# Changing a nanobody's interface with chlorophyllide reductase

Target, chlorophyllide reductase from Devosia (possibly a single domain): MRIGTALALSALMVLPVHAAPTTSTGRISVTQVMEMVDLARTDAKARNTIIAYLAGIGETAGMMVSEAVARGARPVNCTKSFNLSEDVAVAALKAGAPDGANWNETPATPLILADLFARAGCN

Starting nanobody: EVQLVESGGGQVETGGSLRLSCQASGSTSSIFVMAWFRQRPGKEREFVATIILLGGYITYGSSVKGRFTISRDNAKSTVYLQMNSLKPEDTAVYYCYAFSASGVSWGQGTQVTVSS

Structure prediction before any mutation:
């Protein structure tokens, strides 16, 4: 019977943050981001991963706003530059998804992005 | 700031339906999440449903998934909770929640009572 083996593998895996917690629609979940931020405190690979994720969001948002302005394609006006860090992202996720039991199904990126736009004074 | 006013609560029989409304006022253009929570008698406040206004992403608490539907009217800064197939366990005070540039706001709550 292989049931005991599966349990031992789960205990051994330490592990696989990436295995579980995308949303059912395939989006990066609040759980994935929160666990990666926690792991990043002690794990350089996790730190590089979360830095790349957050930089990607911030740089893309900034480039899209700049391109829209350059083309005269409003509706986005921002009065401040985008400033995104782990602490800003974690605060946005906790406030936007205050029930941790639902984090596996809550997409992280739109919460982080919406908070970023608000902090930048975008209309 | 943001102020939230819930309405639509009341008493209904098991299996019935109710529709809650939450109207936001104040700095509503800066709201990016609206949600419903509830507090059942003797329990802690628990998550019911959320809508992330950027992109329209919706999530539900496991106890209400399939029975409740959250929706919005962006023109009126209003969020709705359609509650179908109600059970006595759904008896609670239902609270509207908003997360905006000015922080977190809660409504005062509306009572829903489901009789057997």
């Amino acid at each position: 019977m292989r049931i005991g083996t599966a349990l031992a593998l789960s205990a051994l895996m330490v592990l696989p943050v990436h295995a579980a917690p995308t949303t059912s629609t395939g989006r990066i979940s609040v759980t994935q981001v929160m666990e990666m931020v926690d792991l990043a405190r002690t794990d350089a690979k996790a730190r590089n991963t979360i830095i790349a994720y957050l930089a990607g969001i911030g740089e893309t948002a900034g480039m899209m706003v700049s391109e829209a302005v350059a083309r005269g394609a409003r509706p986005v006006n921002c009065t401040k530059s985008f400033n995104l860090s782990e602490d800003v992202a974690v605060a946005a996720l906790k406030a936007g998804a205050p029930d941790g039991a639902n984090w596996n199904e809550t997409p992280a990126t739109p919460l982080i992005l919406a908070d970023l736009f608000a902090r930048a004074g975008c209309n | 700031e943001v102020q939230l006013v819930e309405s639509g609560g009341g008493q209904v029989e098991t299996g019935g339906s109710l529709r809650l409304s939450c109207q936001a006022s104040g700095s509503t253009s800066s709201i990016f999440v609206m949600a419903w929570f509830r507090q059942r008698p003797g329990k802690e406040r628990e998550f019911v449903a959320t809508i992330i206004l950027l992109g329209g992403y919706i999530t539900y608490g496991s106890s209400v998934k399939g029975r409740f539907t959250i929706s919005r009217d962006n023109a009126k800064s209003t969020v709705y909770l359609q509650m179908n197939s109600l059970k006595p366990e759904d008896t609670a005070v239902y609270y509207c929640y908003a997360f905006s540039a000015s922080g977190v706001s809660w409504g005062q709550g509306t009572q829903v009572t489901v009789s057997s």

The site was largely helical. On the target, A92, A95 and G96 formed a patch of small residues leading into a loop with P98, D99 and N102. Target P107, P110, L111, L113, A114 and A118 offered a nonpolar surface, with the charged R27, E105 and D115 nearby. Both chains are numbered sequentially, without an antibody numbering scheme.

Every complex here was modelled, and every outcome is a prediction rather than a measurement. Each round changed the parent, meaning the best nanobody so far, and was compared with it.

## Round 1: Positions 97 and 104

In the binder's CDR3 loop, Y went to P at position 97 and V to E at position 104. Y97 had hydrogen-bonded to the backbone of target A95 and rested on P98, while V104 only grazed A95.

The pair was predicted to be damaging, and no reliable complex emerged. Proline cannot supply tyrosine's hydrogen bond and may have distorted the backbone, though the new charge could also have contributed.

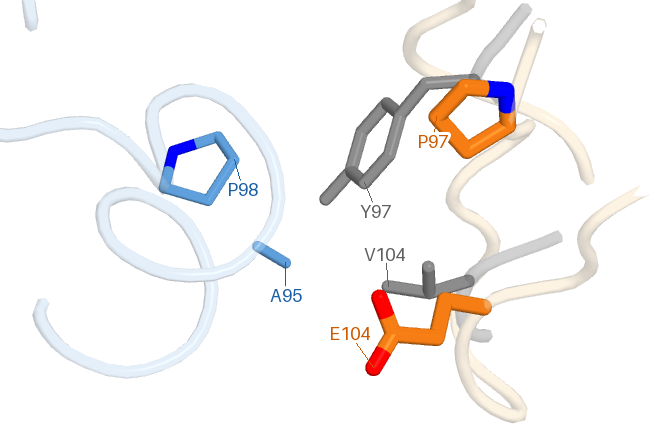
Y to P at 97 and V to E at 104 near target A95 and P98, with old side chains gray, new ones orange and target residues blue. Here and below, any dashes link polar atoms that lie close in one sampled model; the text counts only contacts that most of the models share.

## Round 2: Positions 32, 33 and 54

The changes were F to D at position 32 and V to S at position 33 in CDR1, with L to R at position 54 in CDR2. F32 had lain against target A114, D115 and A118, V33 had brushed G96 and L111, and L54 had covered L113 and A114.

Computed binding went down. The model could not place the variant with confidence, plausibly because polar and charged groups now faced a mostly nonpolar surface.

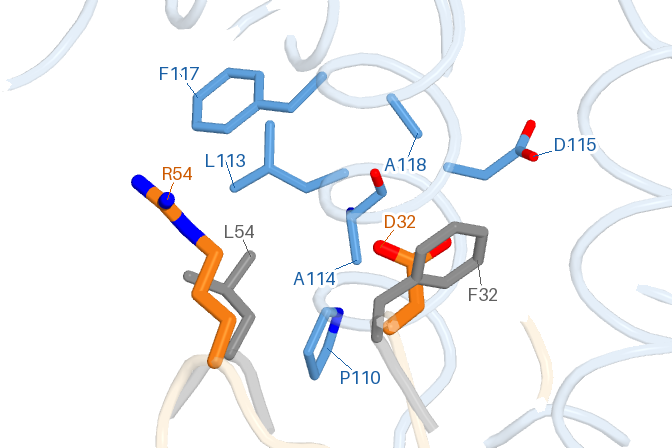
L to R at 54 and F to D at 32, overlaid on the parent's pose, near target L113, A114, D115 and A118.

## Round 3: Positions 32, 58 and 99

This round combined F to L at position 32, I to A at position 58 and F to Y at position 99. F32 had touched target A114, D115 and A118, and I58 had no lasting contact. F99, in CDR3, had covered target A92, A95 and G96.

The set was predicted to be tolerated, without a gain, so the parent stayed. L32 lost target A118, while Y99 lost A92 but hydrogen-bonded to D115. The new bond may have offset the reduced packing.

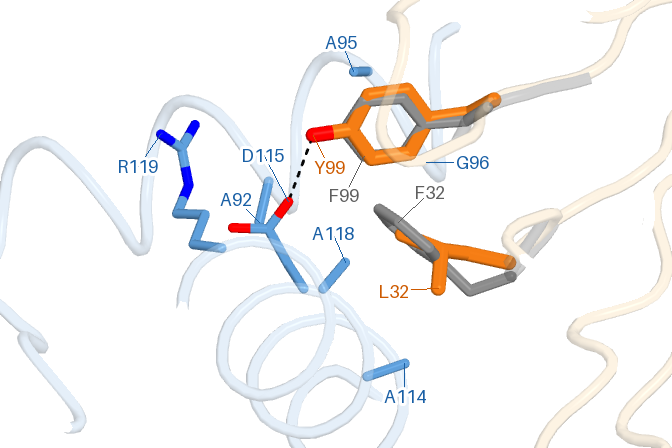
F to Y at 99 and F to L at 32 near target A92, A95, G96, A114, D115 and A118.

## Round 4: Positions 52 and 57

CDR2 received I to L at position 52 and Y to V at position 57. I52 had nestled against target P107, P110 and L111. Y57 had leaned on the same prolines and on R27, with which it also formed a hydrogen bond.

By the model, this variant was less likely to bind, and its placement was uncertain. Valine probably could not span the surface the ring had covered, and leucine's different branching may also have mattered.

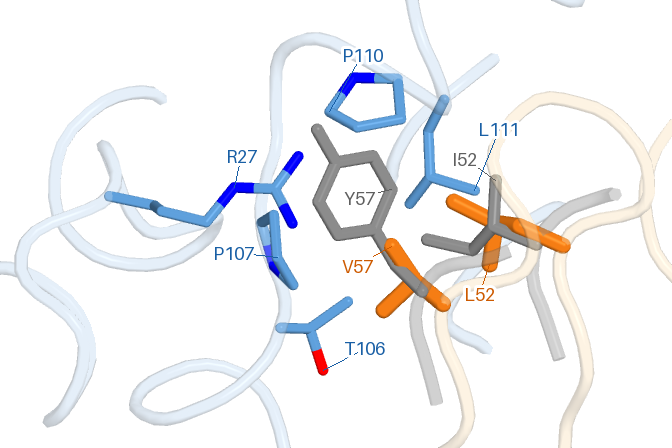
I to L at 52 and Y to V at 57 near target R27, P107, P110 and L111.

## Round 5: Positions 33 and 57

Next came V to H at position 33 and Y to W at position 57. V33 had lightly touched target G96 and L111, and Y57 had engaged R27, P107 and P110.

The modelled interaction got weaker, leaving no dependable contacts to inspect. Both replacements were larger, so crowding at either position was a possible cause.

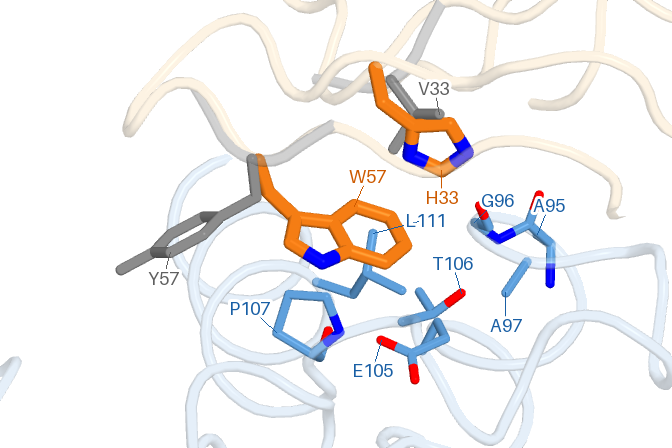
Y to W at 57 and V to H at 33, overlaid on the parent's pose, near target G96, E105, P107 and L111.

## Round 6: Position 52

The only change was I to E at position 52, where isoleucine had met target P107, P110 and L111.

This was predicted to be damaging, and the binder found no convincing position. Burying a carboxylate among prolines and leucine strips it of water without offering a partner, which likely explained the loss.

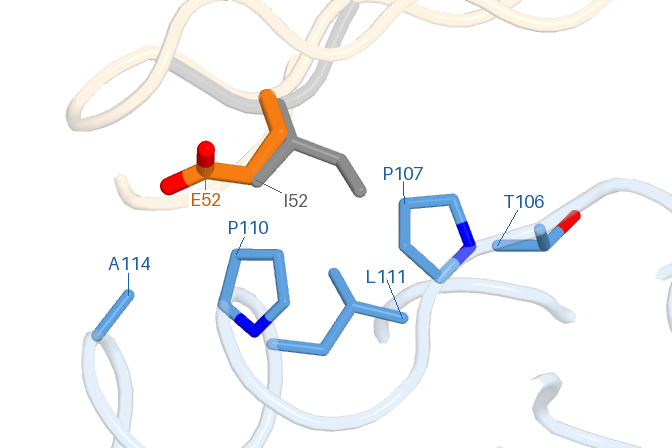
I to E at 52, overlaid on the parent's pose, near target P107, P110 and L111.

## Round 7: Positions 97, 99 and 101

CDR3 took Y to K at position 97, F to N at position 99 and A to R at position 101. Y97 had contacted target A95 and P98, F99 had covered A92, A95 and G96, and A101 had just reached A118.

Computed binding fell, with no trustworthy complex. Losing both aromatic rings probably removed useful packing, but the individual effects could not be separated.

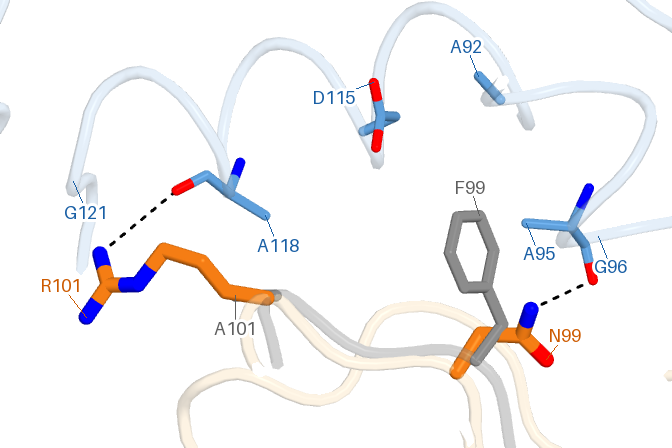
F to N at 99 and A to R at 101 near target A92, A95, G96, D115 and A118.

## Round 8: Position 99

F to N at position 99 was then made alone, replacing the ring over target A92, A95 and G96.

The variant was less likely to bind, by the model, and lacked a well-defined placement. Alanine and glycine leave a shallow surface that a broad ring can cover, and small, polar asparagine presumably could not do the same.

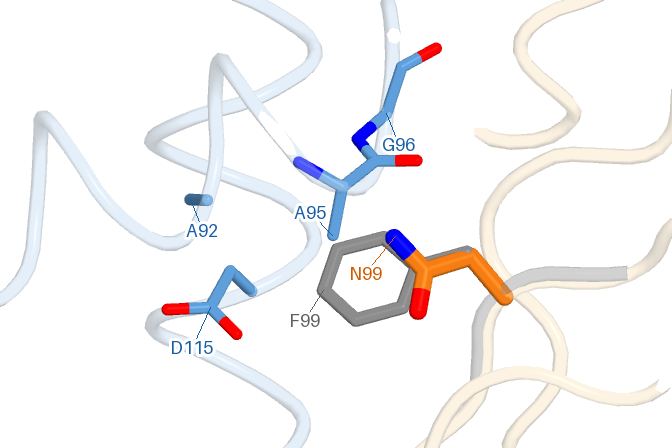
F to N at 99, overlaid on the parent's pose, near target A92, A95, G96 and D115.

## Round 9: Position 104

V went to T at position 104, a CDR3 residue in glancing contact with target A95.

The change was predicted to be advantageous, and this variant became the parent. T104 still only grazed A95, so the contacts did not explain the gain. Threonine has valine's shape with a hydroxyl replacing one methyl, which may have suited the interface's edge.

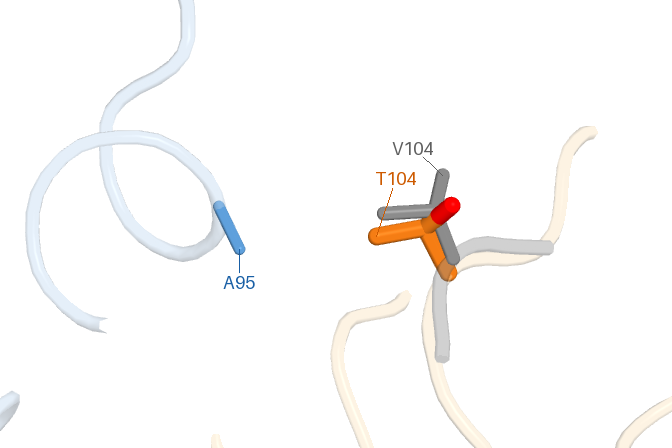
V to T at 104 beside target A95.

## Round 10: Positions 32, 58 and 99

With T104 in place, F to L at position 32, I to A at position 58 and F to Y at position 99 were repeated. F32 had met target A114, D115 and A118, and I58 nothing consistently. F99 had touched A92, A95, G96 and, here, D115.

The modelled interaction got weaker, and the parent was kept. L32 retained its neighbours and A58 made no stable contact, while Y99 again lost target A92 and hydrogen-bonded to D115. These contacts did not reveal why a previously neutral set now fared worse.

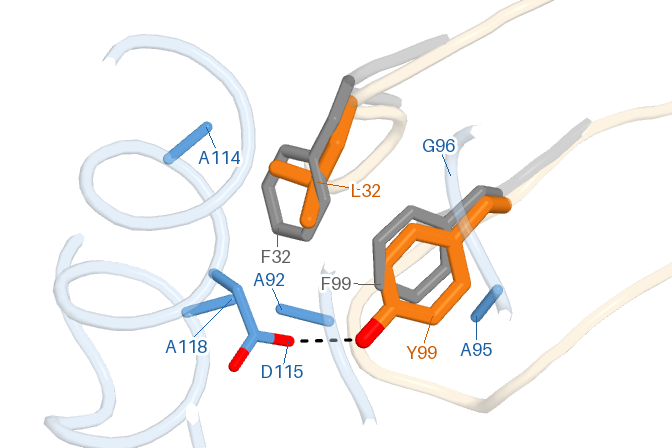
F to Y at 99 and F to L at 32 near target A92, A95, G96, A114, D115 and A118.

## Round 11: Positions 32 and 57

F to L at position 32 was paired with Y to F at position 57. F32 had rested on target A114, D115 and A118, and Y57 on R27, P107 and P110, with a hydrogen bond to R27.

Computed binding went up, and both changes joined T104 in the parent. Each new side chain kept the same packing partners, but the hydrogen bond disappeared. That bond was apparently dispensable while the ring remained.

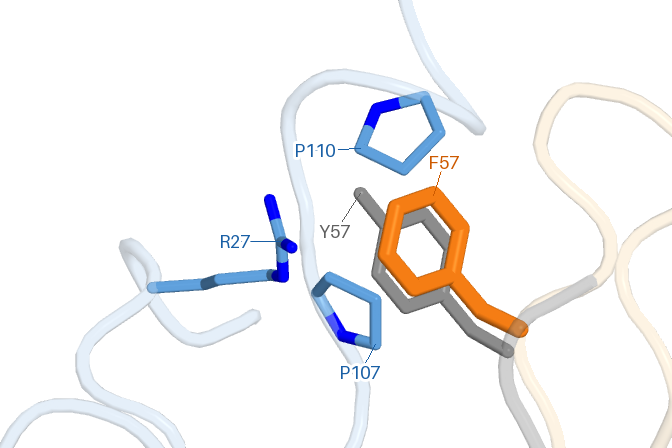
Y to F at 57 near target R27, P107 and P110.

## Round 12: Position 57

F went back to Y at position 57, where the ring had lain against target R27, P107 and P110.

Computed binding was essentially unchanged, so the parent kept F57. Tyrosine restored the hydrogen bond to R27, perhaps gaining no more than it cost to displace water. Since the two rings performed alike, L32 was the likelier source of the previous gain.

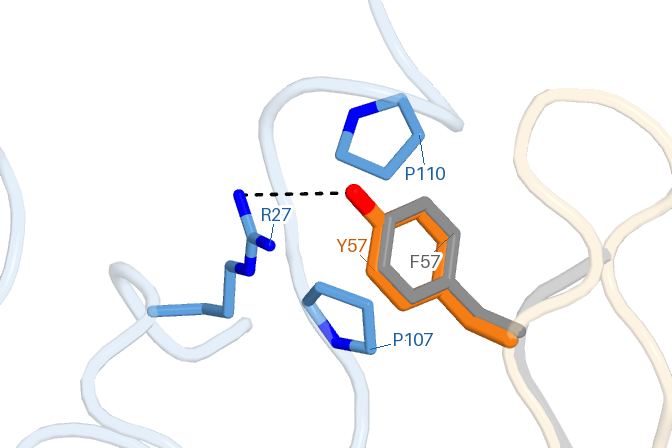
F to Y at 57 near target R27, P107 and P110.

## Round 13: Position 99

The change was F to K at position 99, over target A92, A95 and G96.

It was predicted to be damaging. K99 formed a salt bridge with target D115 and kept A95, but lost A92 and G96. Binder L32 also lost target D115, and binder T104 lost A95. The charge pair apparently could not repay the missing packing.

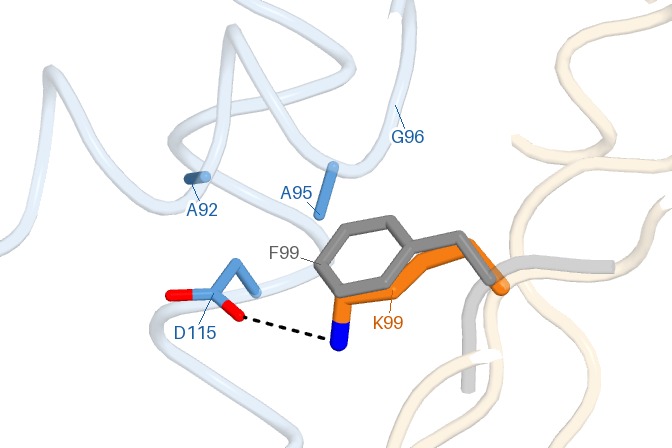
F to K at 99 near target A92, A95, G96 and D115.

## Round 14: Positions 52, 54 and 99

This variant carried I to T at position 52, L to F at position 54 and F to I at position 99. In the parent, I52 had touched target P107 and L111, L54 had met P110, L113 and A114, and F99 had covered A92, A95 and G96.

The modelled interaction got much weaker, and no credible arrangement emerged. Polarity at 52, bulk at 54 or the missing ring at 99 could each have contributed.

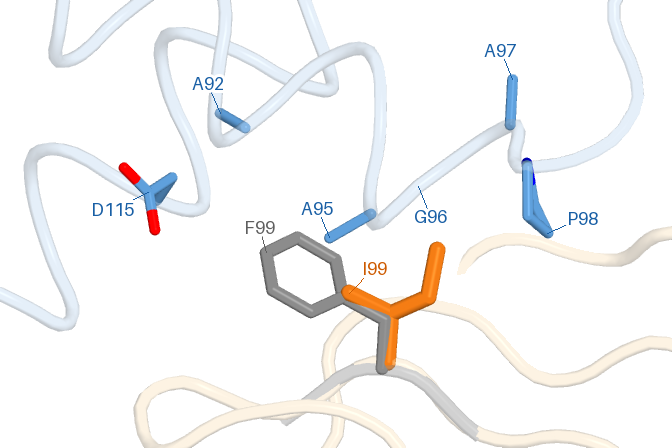
F to I at 99, overlaid on the parent's pose, near target A92, A95, G96 and D115.

## Round 15: Positions 32, 57 and 99

The changes were L to I at position 32 and F to Y at positions 57 and 99. L32 had contacted target A114, D115 and A118, F57 had met R27, P107 and P110, and F99 had covered A92, A95 and G96.

By the model, this variant was more likely to bind, and it became the parent. Those contacts all persisted, and Y57 hydrogen-bonded to target R27. Y99 touched and hydrogen-bonded to D115, this time without giving up A92. Binder A101 settled against target A118, while T104 left A95. Adding a polar bond while preserving packing may have helped, though no single change could be credited.

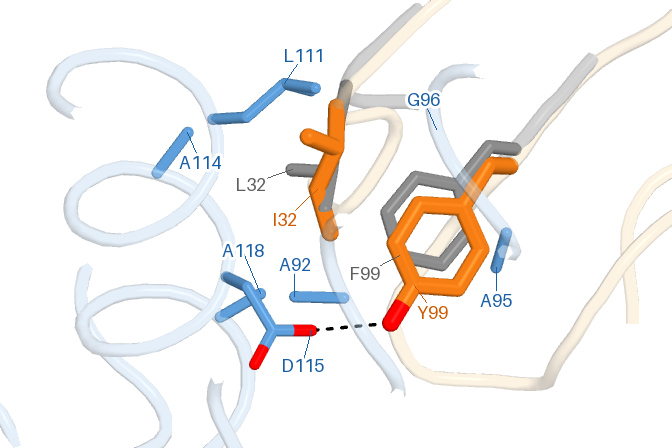
F to Y at 99 and L to I at 32 near target A92, A95, G96, A114, D115 and A118.

## Round 16: Positions 33, 57 and 99

V to M at position 33 came with Y to E at position 57 and Y to I at position 99. V33 had sat against target G96 and L111. Y57 had engaged R27, P107 and P110, and Y99 had spanned A92, A95, G96 and D115.

Computed binding dropped sharply, and the complex could not be modelled reliably. Removing both rings probably cost packing that a possible attraction between E57 and target R27 could not replace. The longer methionine may also have crowded its neighbours.

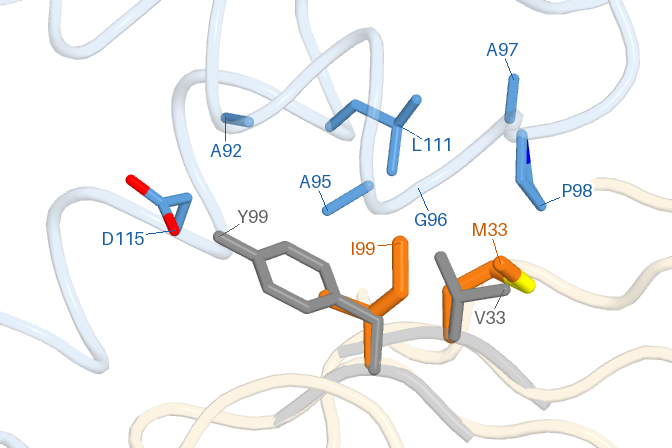
Y to I at 99 and V to M at 33, overlaid on the parent's pose, near target A92, A95, G96, L111 and D115.

## Round 17: Position 99

Y went to D at position 99, where tyrosine had covered target A92, A95 and G96 and hydrogen-bonded to D115.

This was predicted to be severely damaging, with no secure placement of the binder. Aspartate removed the ring and probably brought a repulsive negative charge near target D115.

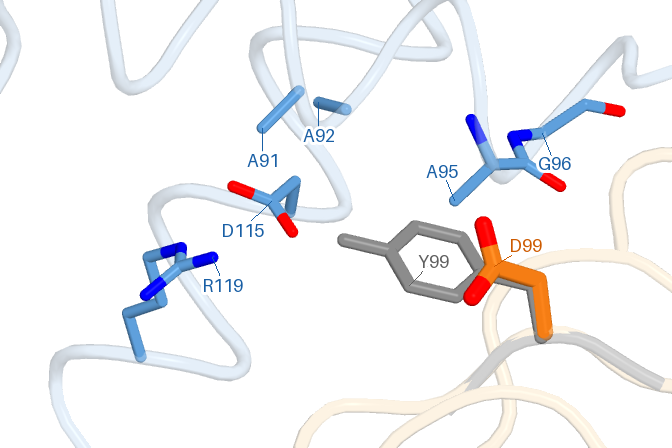
Y to D at 99, overlaid on the parent's pose, near target A92, A95, G96 and D115.

## The resulting design and what the predictions favor

The best design came from round 15 and was far more likely to bind than the start, by the model. Its net changes were F to I at position 32, F to Y at position 99 and V to T at position 104, and its interface was predicted with confidence.

Final nanobody: EVQLVESGGGQVETGGSLRLSCQASGSTSSIIVMAWFRQRPGKEREFVATIILLGGYITYGSSVKGRFTISRDNAKSTVYLQMNSLKPEDTAVYYCYAYSASGTSWGQGTQVTVSS

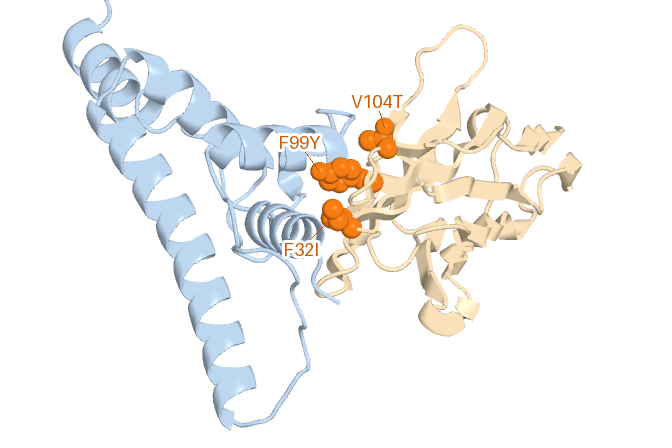
The whole final complex, with the target pale blue, the binder pale orange and side chains that differ from the start as orange spheres.

The predictions favored broad nonpolar contact, with aromatic rings at binder positions 57 and 99. At 57, F and Y served similarly against target R27, P107 and P110. At 99, the ring covered target A92, A95 and G96, and Y could also bond to D115, although that bond did not guarantee a gain.

The best modelled binders had aliphatic L or I at 32 against target A114 and A118, and small, polar T at 104. They retained V33, I52 and L54 on the nonpolar surface and Y97 at target A95 and P98. Binder framework residues F37 and F47 met the target loop from P98 to N102, and binder T59 met E105, but these were never varied.

The predictions argued against a negative charge at 52 and against N, K or D at 99. Less directly, combined changes cautioned against charges at 32 or 54, larger residues at 33, and losing the rings at 57 or 97. Overall, they favored keeping the packing intact over trading it for a hydrogen bond or salt bridge.